Designing a minibinder against an ArsR-type protein from Chloroflexota

The target was an HTH ArsR-type domain-containing protein from Chloroflexota, with this sequence: MKRKTIDTVEFAKALADETRQKIMAICCCRELSVNEIVEALDVTQPTVSHHLAILKRAGLVHTERRGKQVLYTLNQESLVDGCCQVAVVFAPEVEVGIRLKE

The starting design was an 88-residue minibinder: VKRRRRRRAEEEEEALSEEELELLKILLKMLKMLVKFYGVDAEELLEEVEELEEEIEELSEEEIERLRRLIRKLMKMVPEKMLEKFAQ

The predicted pose of the binder on its target:
Amino acid sequence: MKRKTIDTVEFAKALADETRQKIMAICCCRELSVNEIVEALDVTQPTVSHHLAILKRAGLVHTERRGKQVLYTLNQESLVDGCCQVAVVFAPEVEVGIRLKE
Amino acid sequence: VKRRRRRRAEEEEEALSEEELELLKILLKMLKMLVKFYGVDAEELLEEVEELEEEIEELSEEEIERLRRLIRKLMKMVPEKMLEKFAQ
């Protein structure tokens, strides 16, 4: 119970950054390394790594180790679930439709 | 310019705060991405959202409620499409 409503504000803050939104958009359908994200966004590698750590801590990205590289992809379930929780702030009658348990 | 602070005391408008507006804008961007990504058939709903979004800072109480209804419908449709893909 407490975990599912944890820090909707903090989750929204993880979404609120323009660079993090761009990272999520390009990782939506692809597994990308940090270098590929850097090239796509024209942002420094330390900046990209910083934002990826925030996204990972928020559960918004999956990681998969491939040899020496870590590949990042969007955690679509977490994004949708978190967006539902933010939507409840603005539209309290939103039903959480991803996991309606019996 | 300090005019904006005077209004909160006289009329408890149900208009969104600046922070709420920013969060709402983020939510709408993410919804549009999810709809496109999962191929949700929501073009008419998105057109209504975009019309309201153009004046999002000046929405009336009625328009805000209409936007809430649109958000509720979209948030219901996206998880249904996501679950369909996952079940395949």

The site was mostly helical and nonpolar. The binder's second helix lay against target residues including Ala12, Leu15, Cys28, Cys83 and Phe90, while its fourth helix followed the target from Val80 to Val94. All structures and outcomes here were computed, and none should be taken as an experimental finding.

Trial 1 changed leucine 27 to methionine, leucine 34 to phenylalanine and tyrosine 38 to leucine, and predicted affinity was lower than for the starting design. On the second helix, Leu27 had rested on target Cys83 and Ala87, Leu34 had grazed target Leu79, and Tyr38 had hydrogen-bonded to target Gln76. The variant could not be placed reliably, and no single mutation could be blamed.

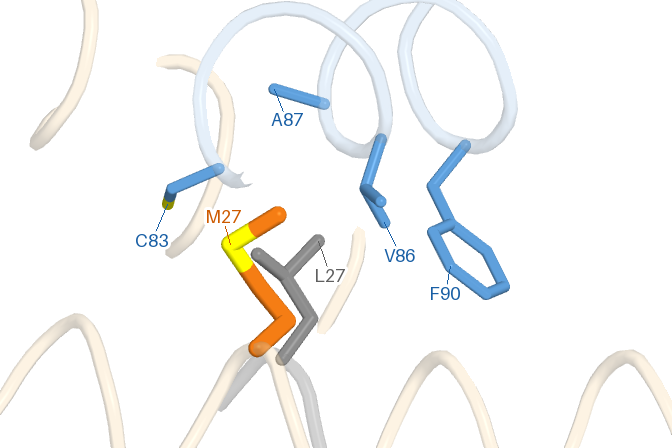
Leucine 27 (gray) to methionine (orange), with target Cys83, Val86, Ala87 and Phe90 in blue. Only one of the repeated predictions is pictured each time, with dashes for its possible hydrogen bonds; the discussion ignores those that don't recur across predictions.

Trial 2, leucine 27 to phenylalanine, was predicted to make the binder neither tighter nor looser. The ring kept target Cys83 and Ala87 and added Val86, while new contacts elsewhere included a salt bridge from binder Arg72 to target Glu93. There seemed to be room for bulk but no reward, so the start remained the working design.

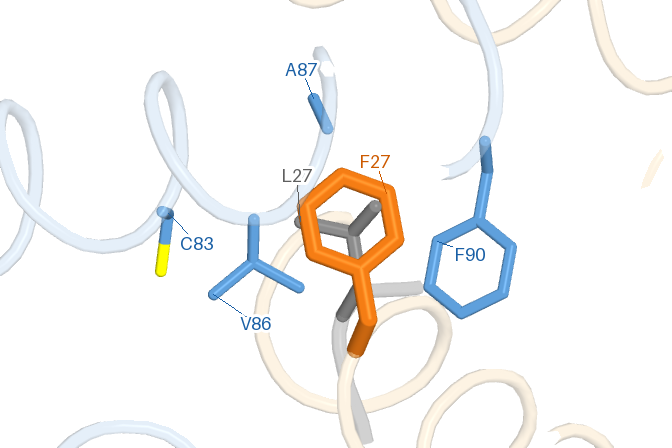
Leucine 27 to phenylalanine, beside target Cys83, Val86, Ala87 and Phe90.

Trial 3 changed leucine 34 to tyrosine, and next to the working design it was predicted to bind worse. Leucine had only brushed target Leu79, and tyrosine gave no dependable model of the complex. A large ring with a hydroxyl may have fitted poorly in this nonpolar spot.

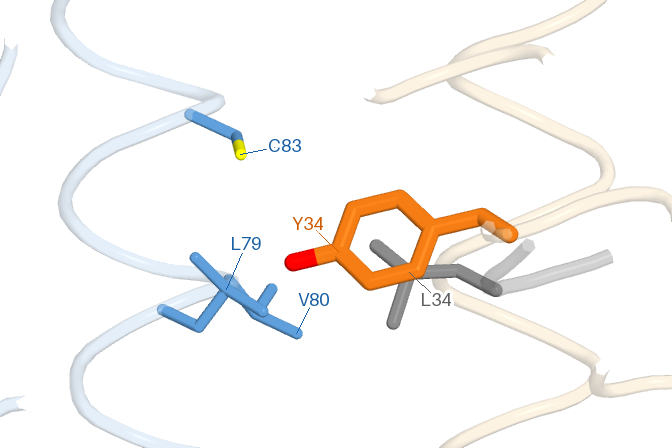
Leucine 34 to tyrosine, near target Leu79, Val80 and Cys83.

After trial 4, valine 78 to lysine, the binder was expected to bind more loosely. This fourth-helix valine had no consistent contact with the target, and the variant's placement was uncertain, so the contacts offered no explanation.

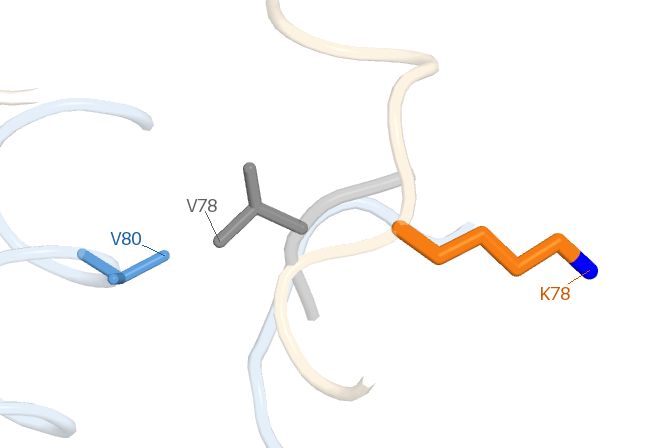
Valine 78 to lysine, with target Val80.

Trial 5 combined leucine 24 to phenylalanine, tyrosine 38 to histidine and valine 78 to serine, and was modelled as binding less tightly than the working design. Leu24, on the second helix, had leaned on target Phe90, and Tyr38 had supplied the hydrogen bond to target Gln76. With three mutations and no trustworthy structure, the cause stayed open.

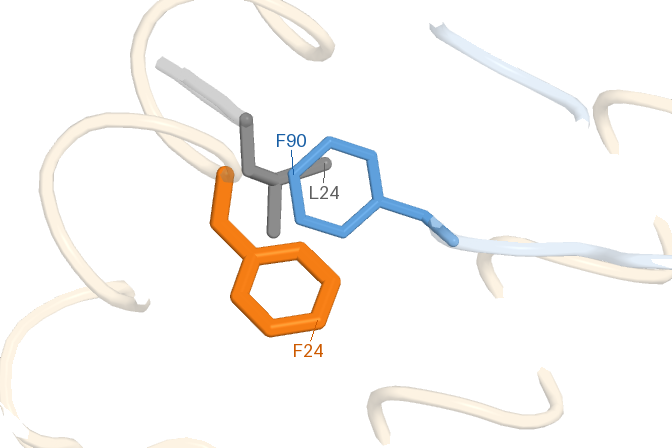
Leucine 24 to phenylalanine, beside target Phe90.

For trial 6, glutamate 58 to serine, predicted affinity was similar to the working design's. Neither side chain made lasting contact with the target from this loop, which fitted the outcome, and the mutation was not kept.

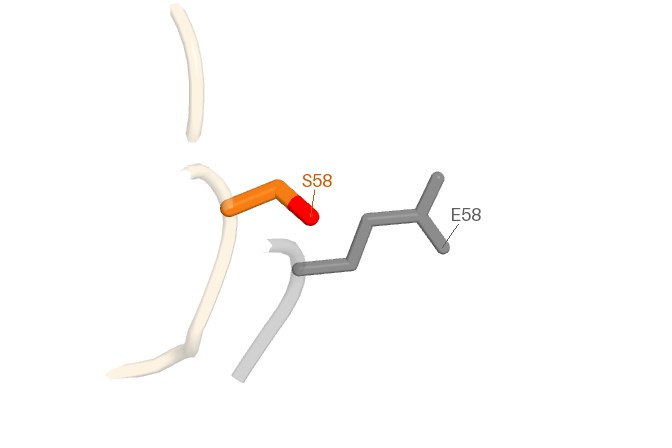
Glutamate 58 to serine, with no target residue close enough to draw.

Trial 7, phenylalanine 37 to leucine, was predicted to make a tighter binder. The ring, on the second helix, had lain against target Cys28 and Cys29, whereas leucine sat on Ala25 and Cys28. Binder Met33 also gained contact with target Met24 and Leu79, suggesting that the smaller side chain let the helix settle more snugly. This became the working design.

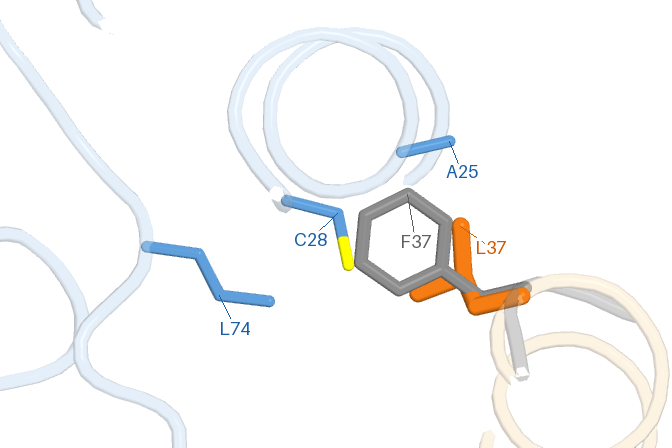
Phenylalanine 37 to leucine, near target Ala25, Cys28 and Leu74.

Trial 8 changed isoleucine 26 to phenylalanine, and next to the new working design it was expected to bind worse. From the second helix, isoleucine had covered target Ala12, Lys13 and Ala16. The variant had no reliable placement, perhaps because that shallow surface could not house a rigid ring.

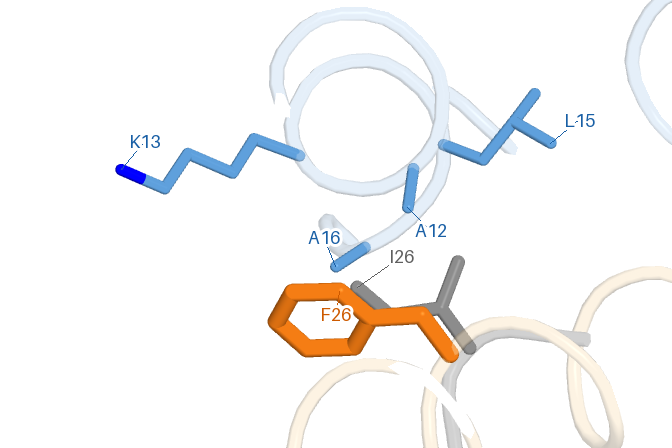
Isoleucine 26 to phenylalanine, beside target Ala12, Lys13, Leu15 and Ala16.

After trial 9, arginine 72 to lysine, the binder was predicted to hold on more loosely. Arginine had reached from the fourth helix to target Glu93 and Val94. Lysine kept both, added Ala91 and formed a salt bridge with Glu93, so the contacts did not account for the loss. Arginine stayed.

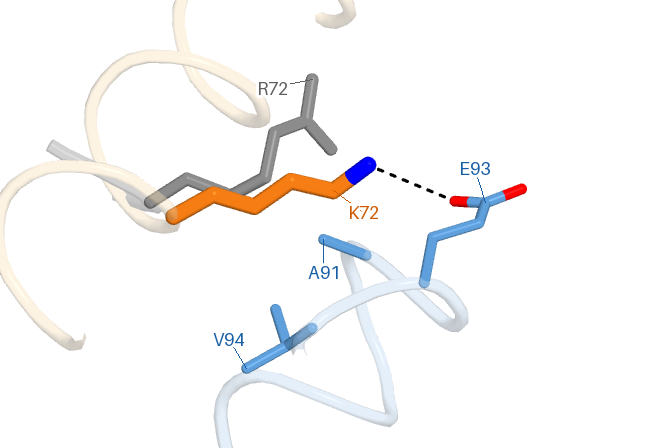
Arginine 72 to lysine, near target Ala91, Glu93 and Val94.

Trial 10, leucine 24 to valine, was computed to bind about as tightly as the working design. Valine still met target Phe90, although binder Leu23 lost touch with target Val9. A shorter nonpolar side chain apparently sufficed, but leucine was retained.

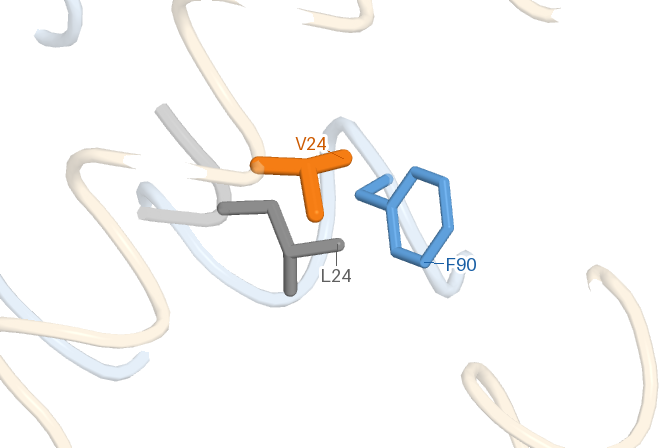
Leucine 24 to valine, beside target Phe90.

For trial 11, arginine 68 to phenylalanine, predicted affinity was lower. This fourth-helix arginine had lain against target Phe90 and Ala91 and hydrogen-bonded to the Phe90 backbone. A phenyl ring cannot donate that bond, a plausible reason for the loss, though the variant gave no firm structure to check.

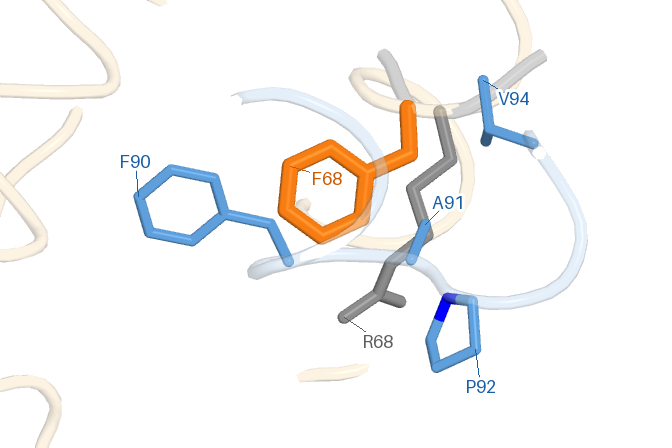
Arginine 68 to phenylalanine, near target Phe90, Ala91, Pro92 and Val94.

Trial 12, methionine 33 to phenylalanine, was expected to make the binder tighter. On the second helix, methionine had touched target Gln21, Met24 and Leu79. The ring kept Gln21 and Met24 and traded Leu79 for Leu15, and its broad, rigid face may have filled this largely nonpolar space better. The mutation joined the working design.

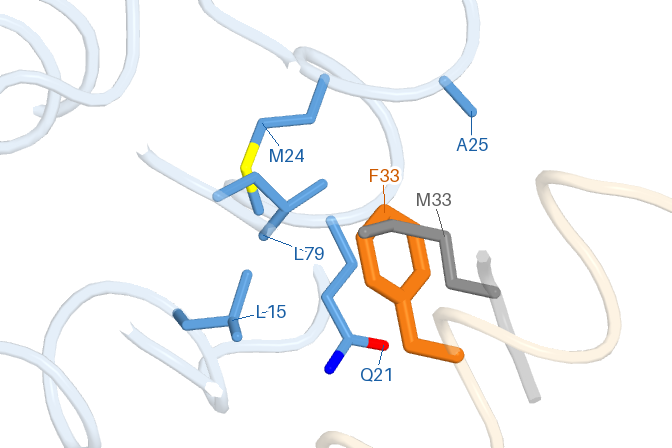
Methionine 33 to phenylalanine, among target Leu15, Gln21, Met24, Ala25 and Leu79.

Trial 13 changed isoleucine 26 to aspartate, and next to the working design it was predicted to bind better. Isoleucine had been touching target Ala12 and Lys13, while aspartate met Ala12 and Ala16, with no salt bridge to Lys13. Binder Lys29 gained contact with target Ala16 and a backbone hydrogen bond to Gln21, and binder Arg72 reached target Ala91. Taken with the phenylalanine result, this suggested that less bulk at position 26 let the helices draw together. Aspartate was carried forward.

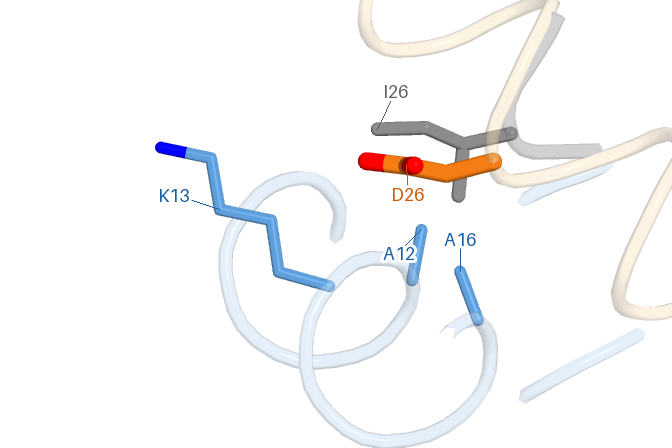
Isoleucine 26 to aspartate, beside target Ala12, Lys13 and Ala16.

Trial 14 changed proline 79 to lysine, methionine 82 to tyrosine and phenylalanine 86 to methionine, after which the binder was computed to bind far more tightly. All three lay on the fourth helix. Pro79 and Met82 had both rested on target Val80. Now Lys79 met target Cys84, and Tyr82 spread across target Gln76, Glu77 and Val80. Phe86 had skimmed target Gln76, and Met86 made no persistent contact. Removing proline may have steadied the helix, and tyrosine may have suited this partly polar surface, but their contributions could not be separated. All three entered the working design.

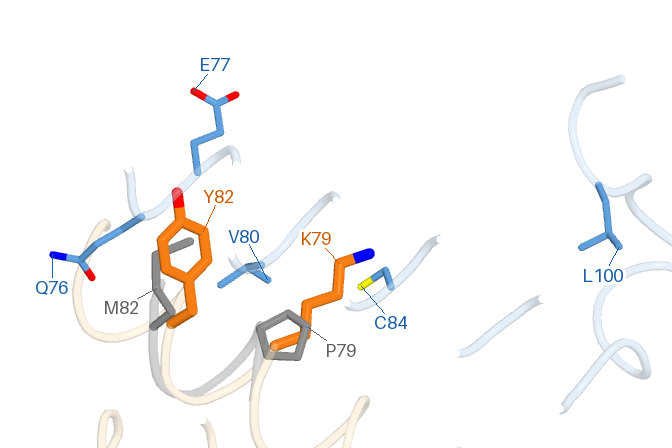
Proline 79 to lysine and methionine 82 to tyrosine, near target Gln76, Glu77, Val80 and Cys84.

Trial 15, tyrosine 38 to glutamate, was modelled as binding less tightly than the working design. Tyrosine had pressed against target Gln76 and Val80 and hydrogen-bonded to Gln76, while glutamate hardly reached either. Losing the ring and its hydroxyl probably mattered, consistent with the earlier combinations carrying leucine or histidine here. Tyrosine stayed.

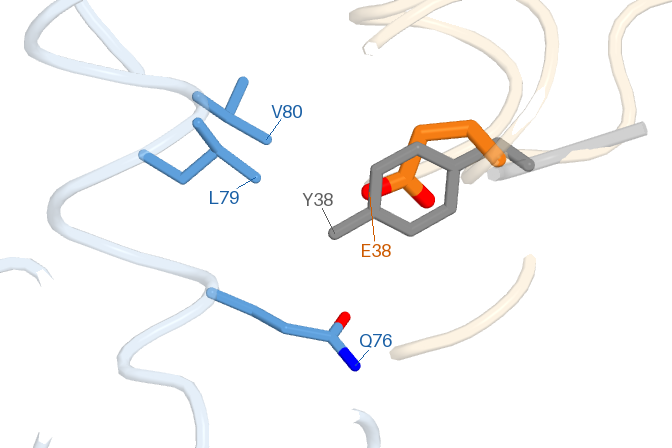
Tyrosine 38 to glutamate, beside target Gln76, Leu79 and Val80.

For trial 16, methionine 30 to serine, predicted affinity was similar. From the second helix, methionine had spanned target Ala12, Leu15, Cys83 and Val86, and serine kept only Leu15. Binder Asp26 and Phe33 picked up target Lys13 and Leu79 respectively, which may have compensated. Methionine was retained.

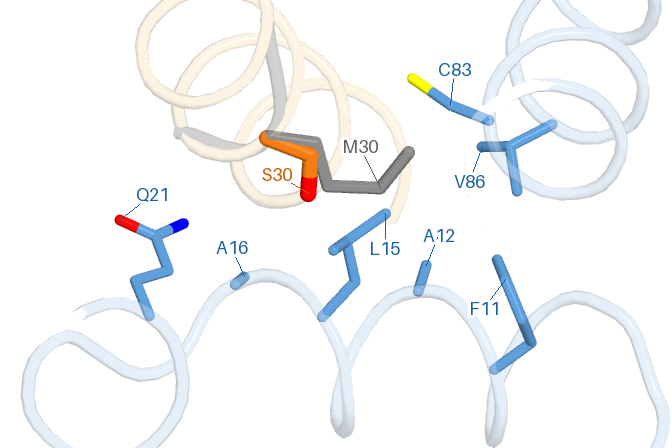
Methionine 30 to serine, among target residues including Ala12, Leu15, Cys83 and Val86.

The best design overall came from trial 14 and was predicted to bind far better than the start, through a confidently modelled interface. It carried Asp26, Phe33, Leu37, Lys79, Tyr82 and Met86.

Its sequence was: VKRRRRRRAEEEEEALSEEELELLKDLLKMLKFLVKLYGVDAEELLEEVEELEEEIEELSEEEIERLRRLIRKLMKMVKEKYLEKMAQ

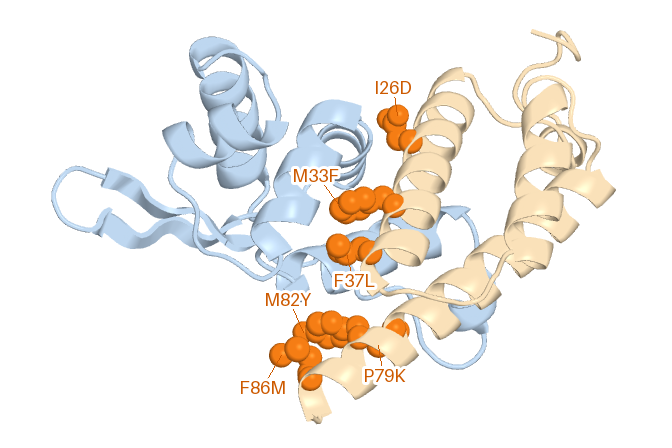
The final complex, with the target pale blue, the binder pale orange and the side chains that differ from the start as orange spheres.

So what did this target want from a binder? The predictions favored a mostly nonpolar face on the second helix, with binder Leu23, Leu24 and Leu27 gathered around target Phe90, and side chains sized to each spot: a short aspartate at 26, an aromatic ring at 33, and leucines at 34 and 37. They favored keeping binder Tyr38 and Arg68, which hydrogen-bonded to target Gln76 and the Phe90 backbone, and binder Arg72 beside target Glu93. On the fourth helix, they strongly favored Lys79, Tyr82 and Met86 as a set, with the first two touching the target.

Binder positions 24, 27 and 30 each tolerated a change in size without predicted gain. The things to avoid, by these predictions, were aromatic rings at 26, 34, 37 and 68, glutamate at 38, and lysine at 72 or 78.